User: The target is bacterial PurS, a subunit of phosphoribosylformylglycinamidine synthase.

Target: MRVRVLVRPKRGILDPQGEAVRSALPALGFEGVRSVRVGRLIELELESEAEVEAMCRRLLANPTTEEYEWEVVG

Starting antibody Fv: VH: QVQLVQSGAEVKKPGASVKVSCKASGYTFTDYKIHWVRQAPGQGLEWMGYINPSTGRTKYNEKFKGKATMTSDTSASTAYMELSSLRSDDTAVYYCARSGPWSSEGLDYWGQGTTVTVSS VL: DIVMTQSPSTLSASVGDRVTITCKASQSIEDVLAWYQQKPGKAPKLLISDASTLQSGVPSRFSGSGSGTEFTLTISSLQPDDFATYFCQQWFVKHMTFGQGTKLEIK

What is the site like?

Reply: It spans strands bearing E67, Y68, E69, W70 and E71, and a helix bearing E53, A54, R57 and R58. All structures and mutation effects here are computed, not measured. Binder residues are marked HC (heavy chain) or LC (light chain), and unmarked residues are the target's. Numbering is sequential along each chain. The baseline is the best design so far.

User: Is HC S54D and HC S103G with LC E30I and LC M96Y beneficial, detrimental or neutral?

Reply: Predicted detrimental. HC S103 originally hydrogen-bonds to Y68's backbone and LC E30 pairs with R58, while the other two lack steady contacts. The variant has no reliable pose, and no single mutation can be blamed.

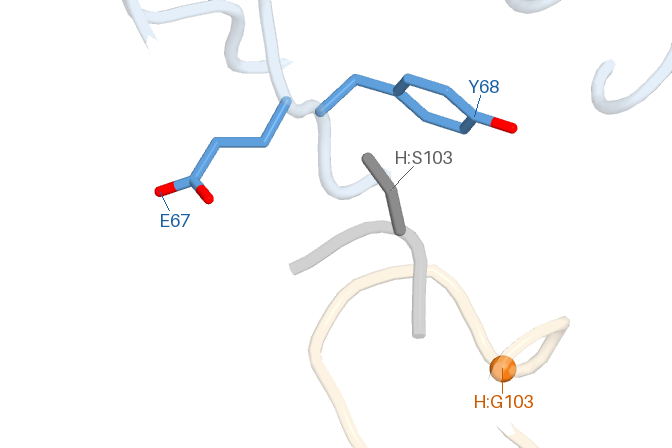
HC S103G overlaid on the baseline pose near E67 and Y68, with the old side chain gray, the new orange and the target blue. These views use one predicted model apiece and draw its polar contacts as dashes; the text counts only contacts that most of the models share.

User: Does combining HC K33V, HC N52Q, HC W102M and HC S103T give better affinity?

Reply: No, poorer predicted affinity. This trial alters a salt bridge to E69, hydrogen bonds to E71 and Y68, and a tryptophan spanning L6 to R8 and E67 to E69. Any of these could matter.

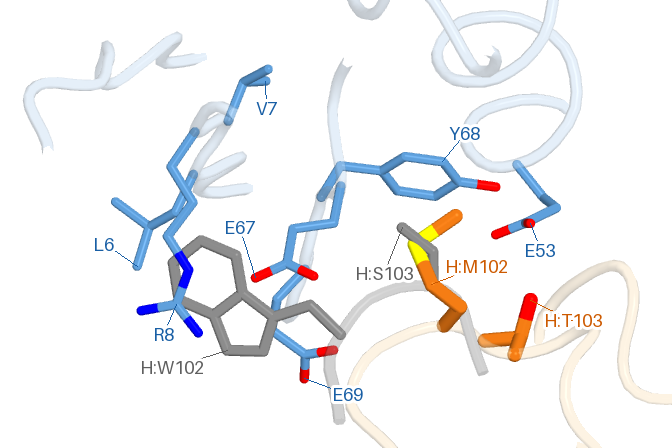
HC W102M and HC S103T overlaid near L6 to R8 and E67 to E69.

User: Is HC S103G alone likely to gain or lose affinity?

Reply: It is expected to lose affinity. The serine rests against E67 and Y68, bonding to the latter's backbone. Glycine's contacts are uncertain, but its flexibility may loosen this version of the loop.

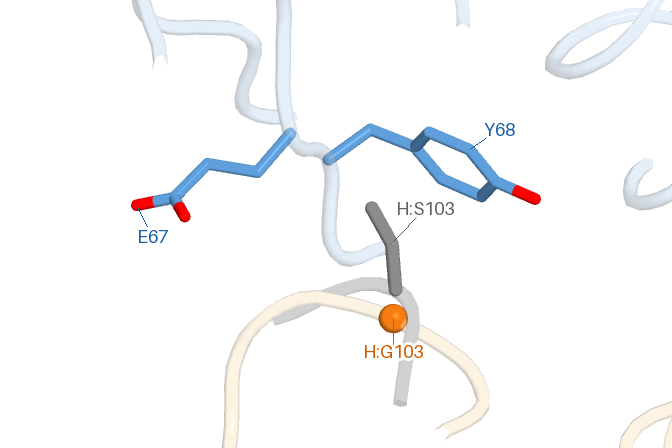
HC S103G beside E67 and Y68.

User: Is binding impaired by LC E30Y?

Reply: Yes, predicted binding is impaired. Tyrosine cannot reproduce glutamate's salt bridge to R58, which suggests that negative charge is useful beside this helix.

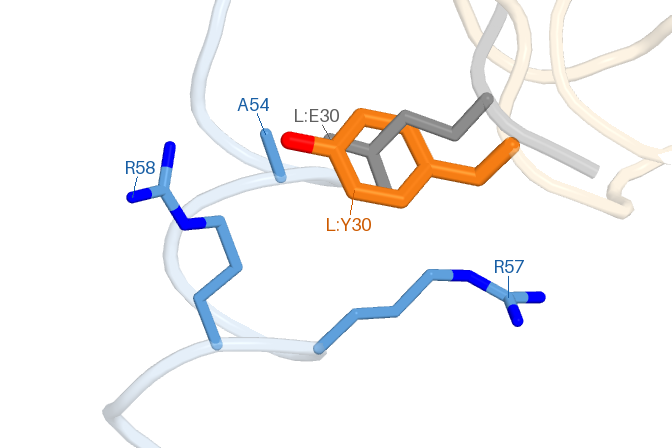
LC E30Y with A54, R57 and R58.

User: How would you label HC R57I with LC E30I, LC D31T and LC K94R?

Reply: Detrimental, as modelled. The first three remove charges that pair with E71, R58 and R57 respectively, and the fourth alters a contact with W70. The new arrangement is unresolved, and the effects cannot be separated.

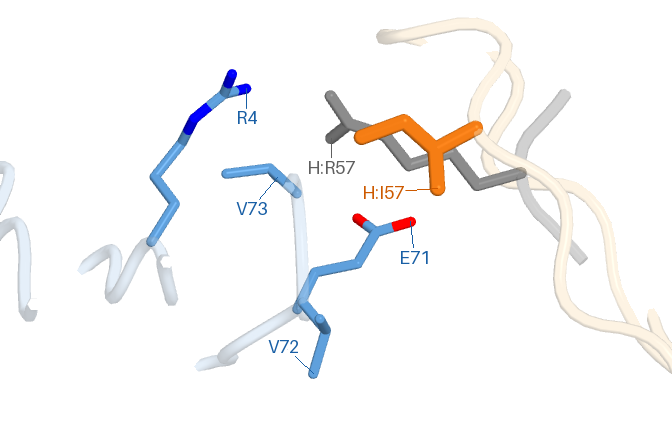
HC R57I near R4, E71 and V73.

User: Does LC K94I improve on the baseline's affinity?

Reply: No, computed affinity is poorer. Lysine's long, flexible chain lies against W70. Shorter, branched isoleucine may fit there less well, or the charge may be missed.

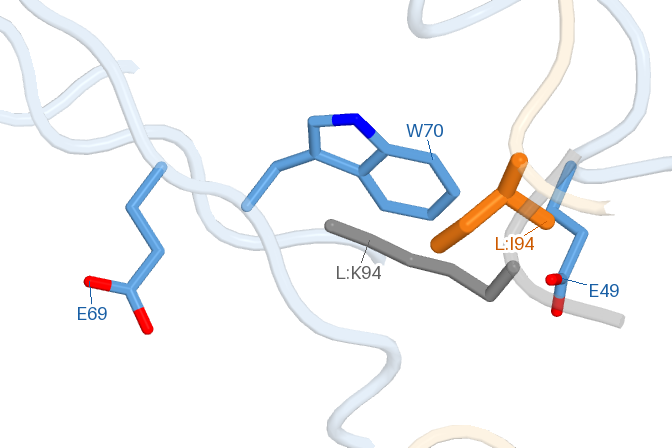
LC K94I with E49, E69 and W70.

User: Should HC T55S gain or lose affinity?

Reply: Likely neither; predicted affinity holds. The threonine only grazes R4 and E71, so its methyl group may matter little, though serine's placement is uncertain. The mutation is not kept.

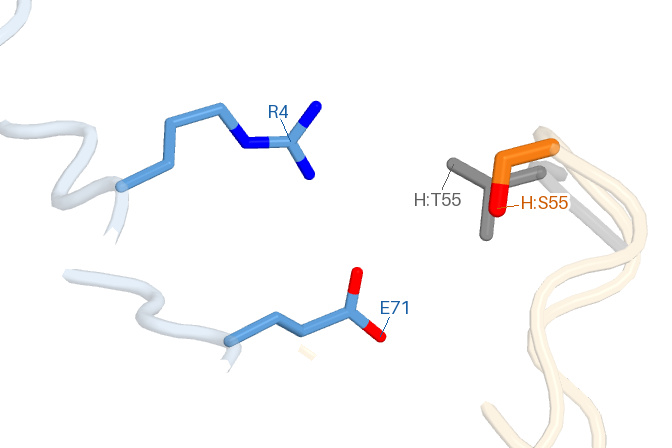
HC T55S near R4 and E71.

User: Do HC S103N and LC E30P impair binding?

Reply: Yes, in the prediction. Asparagine enlarges the residue against Y68, while proline removes the charge facing R58 and constrains the backbone. Either could be responsible.

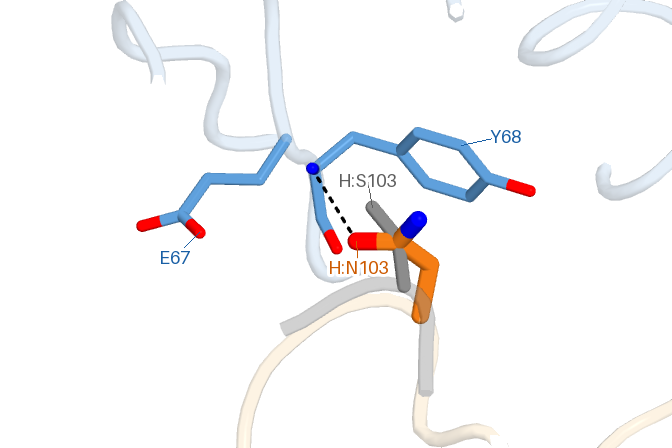
HC S103N beside E67 and Y68.

User: Which label fits HC K33N?

Reply: Predicted detrimental. Lysine forms a salt bridge with E69, and shorter, neutral asparagine probably leaves that acid without a partner.

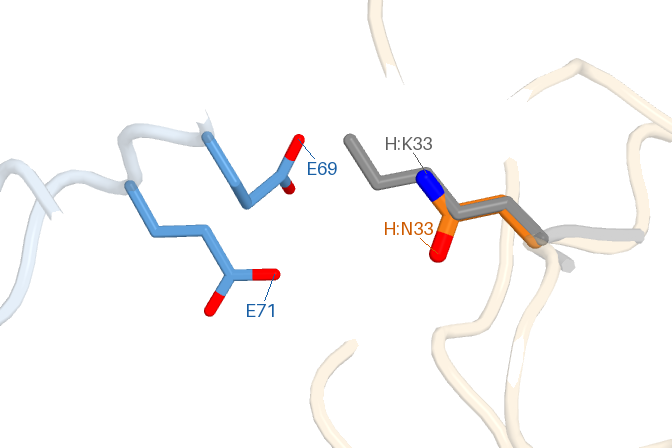
HC K33N overlaid near E69 and E71.

User: Does HC S103T with LC D31S give better affinity?

Reply: No, poorer affinity is expected. Threonine adds a branch close to Y68's backbone, and serine gives up the salt bridge to R57. Crowding and lost charge are both plausible, with no dependable pose to distinguish them.

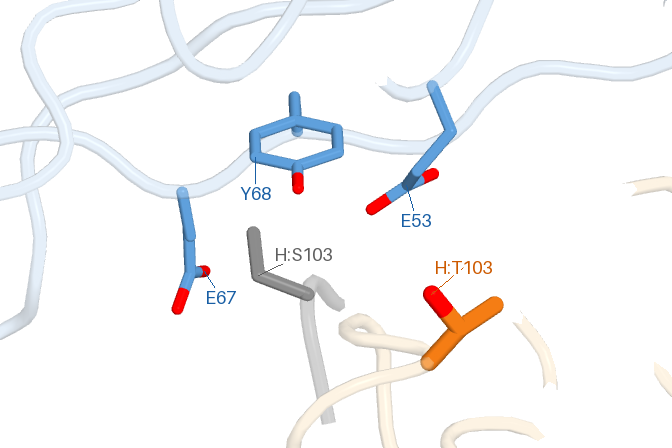
HC S103T overlaid near E53, E67 and Y68.

User: Would HC R57N with LC F92R gain or lose affinity?

Reply: A loss is predicted. HC R57 pairs with E71 and touches V73, while LC F92 lies against E53 and A54. Removing either the charge pair or the aromatic packing could explain it.

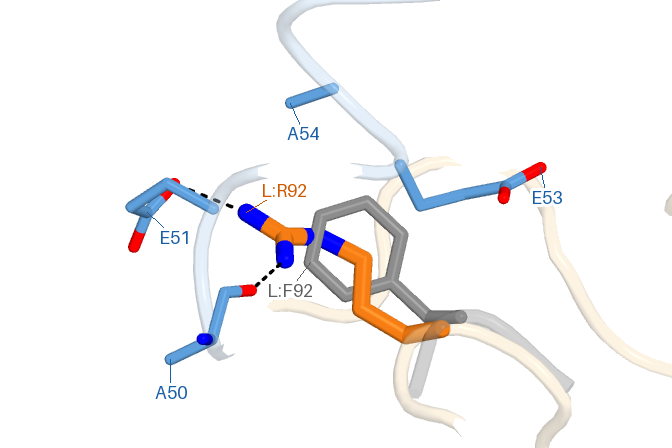
LC F92R near A50, E53 and A54.

User: Is binding impaired by HC P101R?

Reply: Not at all; predicted binding is enhanced. Proline makes no steady contact, whereas arginine lies along E69 and forms a salt bridge with it. That apparently outweighs approaching the positive R4 and losing HC W102's contact with V7. This variant replaces the starting design as the baseline.

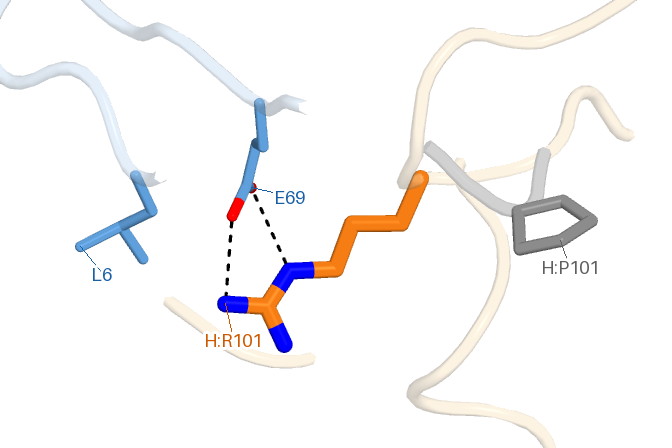
HC P101R near L6 and E69, with the old binder laid onto the new pose.

User: What label suits HC T55W with HC W102K?

Reply: Strongly detrimental, by prediction. In this baseline HC T55 hydrogen-bonds to E71, and HC W102 covers L6, R8 and E67 to E69. Lysine probably cannot replace that broad ring, though the added bulk at HC 55 may also hurt.

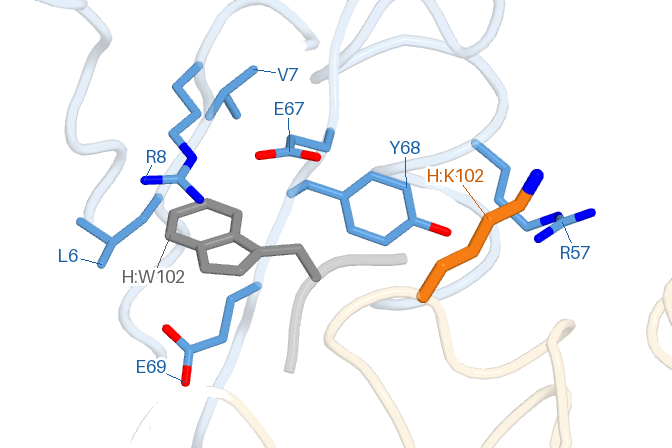
HC W102K overlaid near L6, R8 and E67 to E69.

User: Do HC T55V, HC S103T, LC V32I and LC F92R improve affinity?

Reply: No, modelled affinity falls. Valine lacks a hydroxyl for E71, and the other mutations alter residues touching Y68, R57 and A54 respectively. Their new contacts are unclear, so the cause stays open.

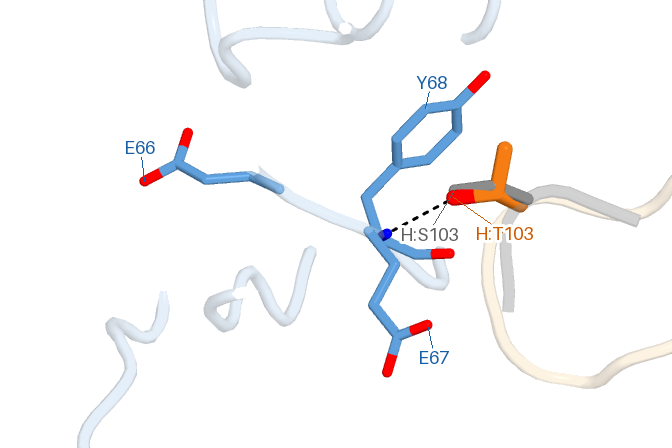
HC S103T with E66, E67 and Y68.

User: Is HC R57I alone likely to gain or lose affinity?

Reply: It is predicted to gain, and joins the baseline. Isoleucine still touches E71 but gives up the salt bridge and the V73 contact. HC Y50 now packs against E71 and hydrogen-bonds to it, while HC N52's packing and HC T55's bond there disappear. LC F92 also regains E53. The benefit may come from this rearrangement.

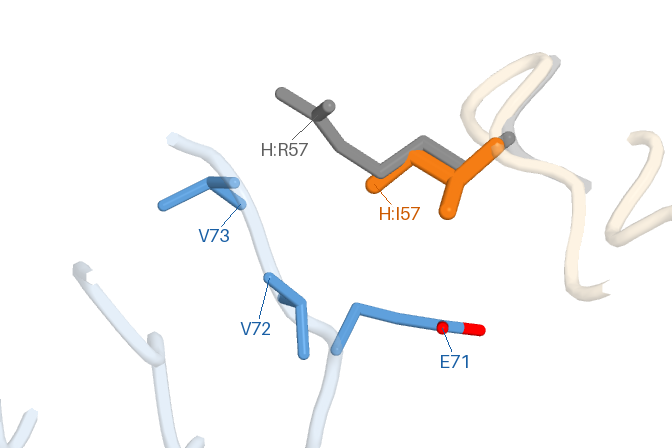
HC R57I with E71, V72 and V73.

User: Does LC D31T impair binding?

Reply: No, predicted binding is preserved. The salt bridge to R57 becomes a hydrogen bond, and LC D50 pairs with R57 instead, which may compensate. The baseline keeps LC D31.

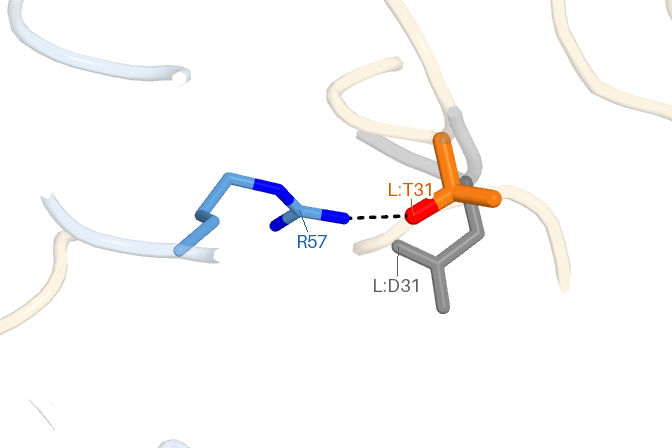
LC D31T beside target R57.

User: Is LC D50Y with LC W91K beneficial, detrimental or neutral?

Reply: Predicted beneficial, and both are kept. Neither old residue has a steady contact; the tyrosine only brushes R57, and the lysine finds no lasting partner. HC S104 gains a hydrogen bond to E53 while HC S103 loses its bonds to Y68. These contacts do not clearly explain the gain.

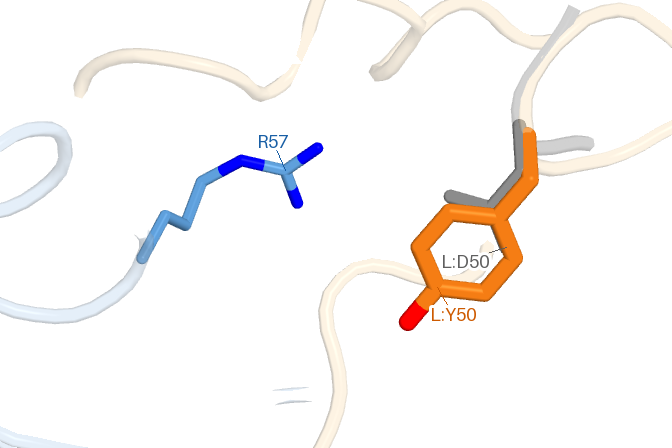
LC D50Y beside target R57.

User: Do HC G100Y, HC S103G, LC K94R and LC M96Y give better affinity?

Reply: Yes, better predicted affinity, and all are carried forward. LC R94 keeps lysine's packing and hydrogen bond to W70's backbone, adding a salt bridge to E71. HC G103 restores a backbone bond to Y68. HC Y100 just reaches R8 and E67, and LC 96 still lacks steady contact. No mutation earns sole credit. HC S103G hurts the starting design, but here the serine has already disengaged, so replacing it may cost less.

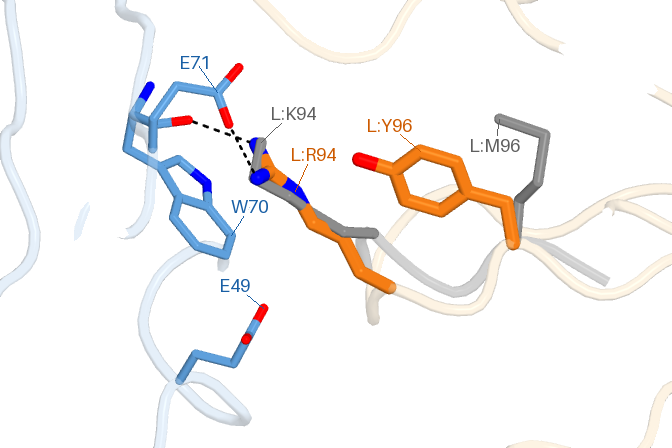
LC K94R and LC M96Y with E49, W70 and E71.

User: Which design is best overall, and what does this target want?

Reply: That latest baseline, which is predicted to bind far better than the start.

Final design: VH: QVQLVQSGAEVKKPGASVKVSCKASGYTFTDYKIHWVRQAPGQGLEWMGYINPSTGITKYNEKFKGKATMTSDTSASTAYMELSSLRSDDTAVYYCARSYRWGSEGLDYWGQGTTVTVSS VL: DIVMTQSPSTLSASVGDRVTITCKASQSIEDVLAWYQQKPGKAPKLLISYASTLQSGVPSRFSGSGSGTEFTLTISSLQPDDFATYFCQQKFVRHYTFGQGTKLEIK

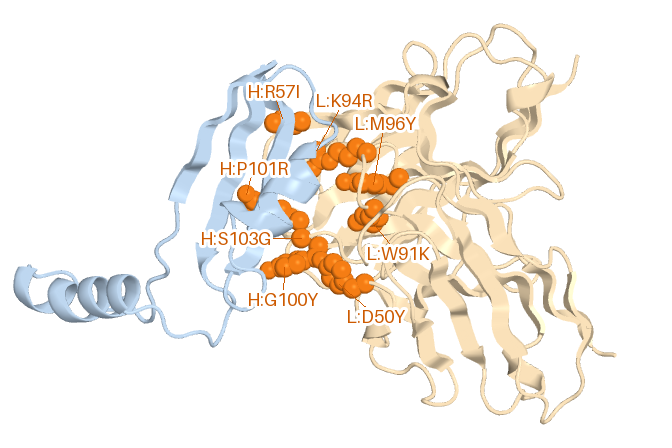
The final complex, with the target pale blue, the binder pale orange and mutated side chains as orange spheres.

Along the acidic strand, the predictions favor long, positive side chains, with HC R101 at E69 and, less certainly, LC R94 at W70 and E71. Nearby, HC K59 pairs with E49. Not every salt bridge is worth keeping: E71 is better served by isoleucine than arginine at HC 57, with hydrogen bonds from HC Y50 and HC N52. A broad aromatic at HC 102 covers the strands, and a small residue at HC 103 meets Y68's backbone, though glycine's value depends on context.

At the helix, they favor an acid at LC 30 for R57 and R58, an acid or threonine at LC 31, nonpolar packing from LC V32 and LC F92, and a hydrogen bond from HC S104 to E53.

They disfavor tyrosine at LC 30, isoleucine at LC 94 and asparagine at HC 33, at least in the starting design. Replacing HC W102 or LC F92, or enlarging HC 103, also looks risky, although that evidence comes only from combined mutations.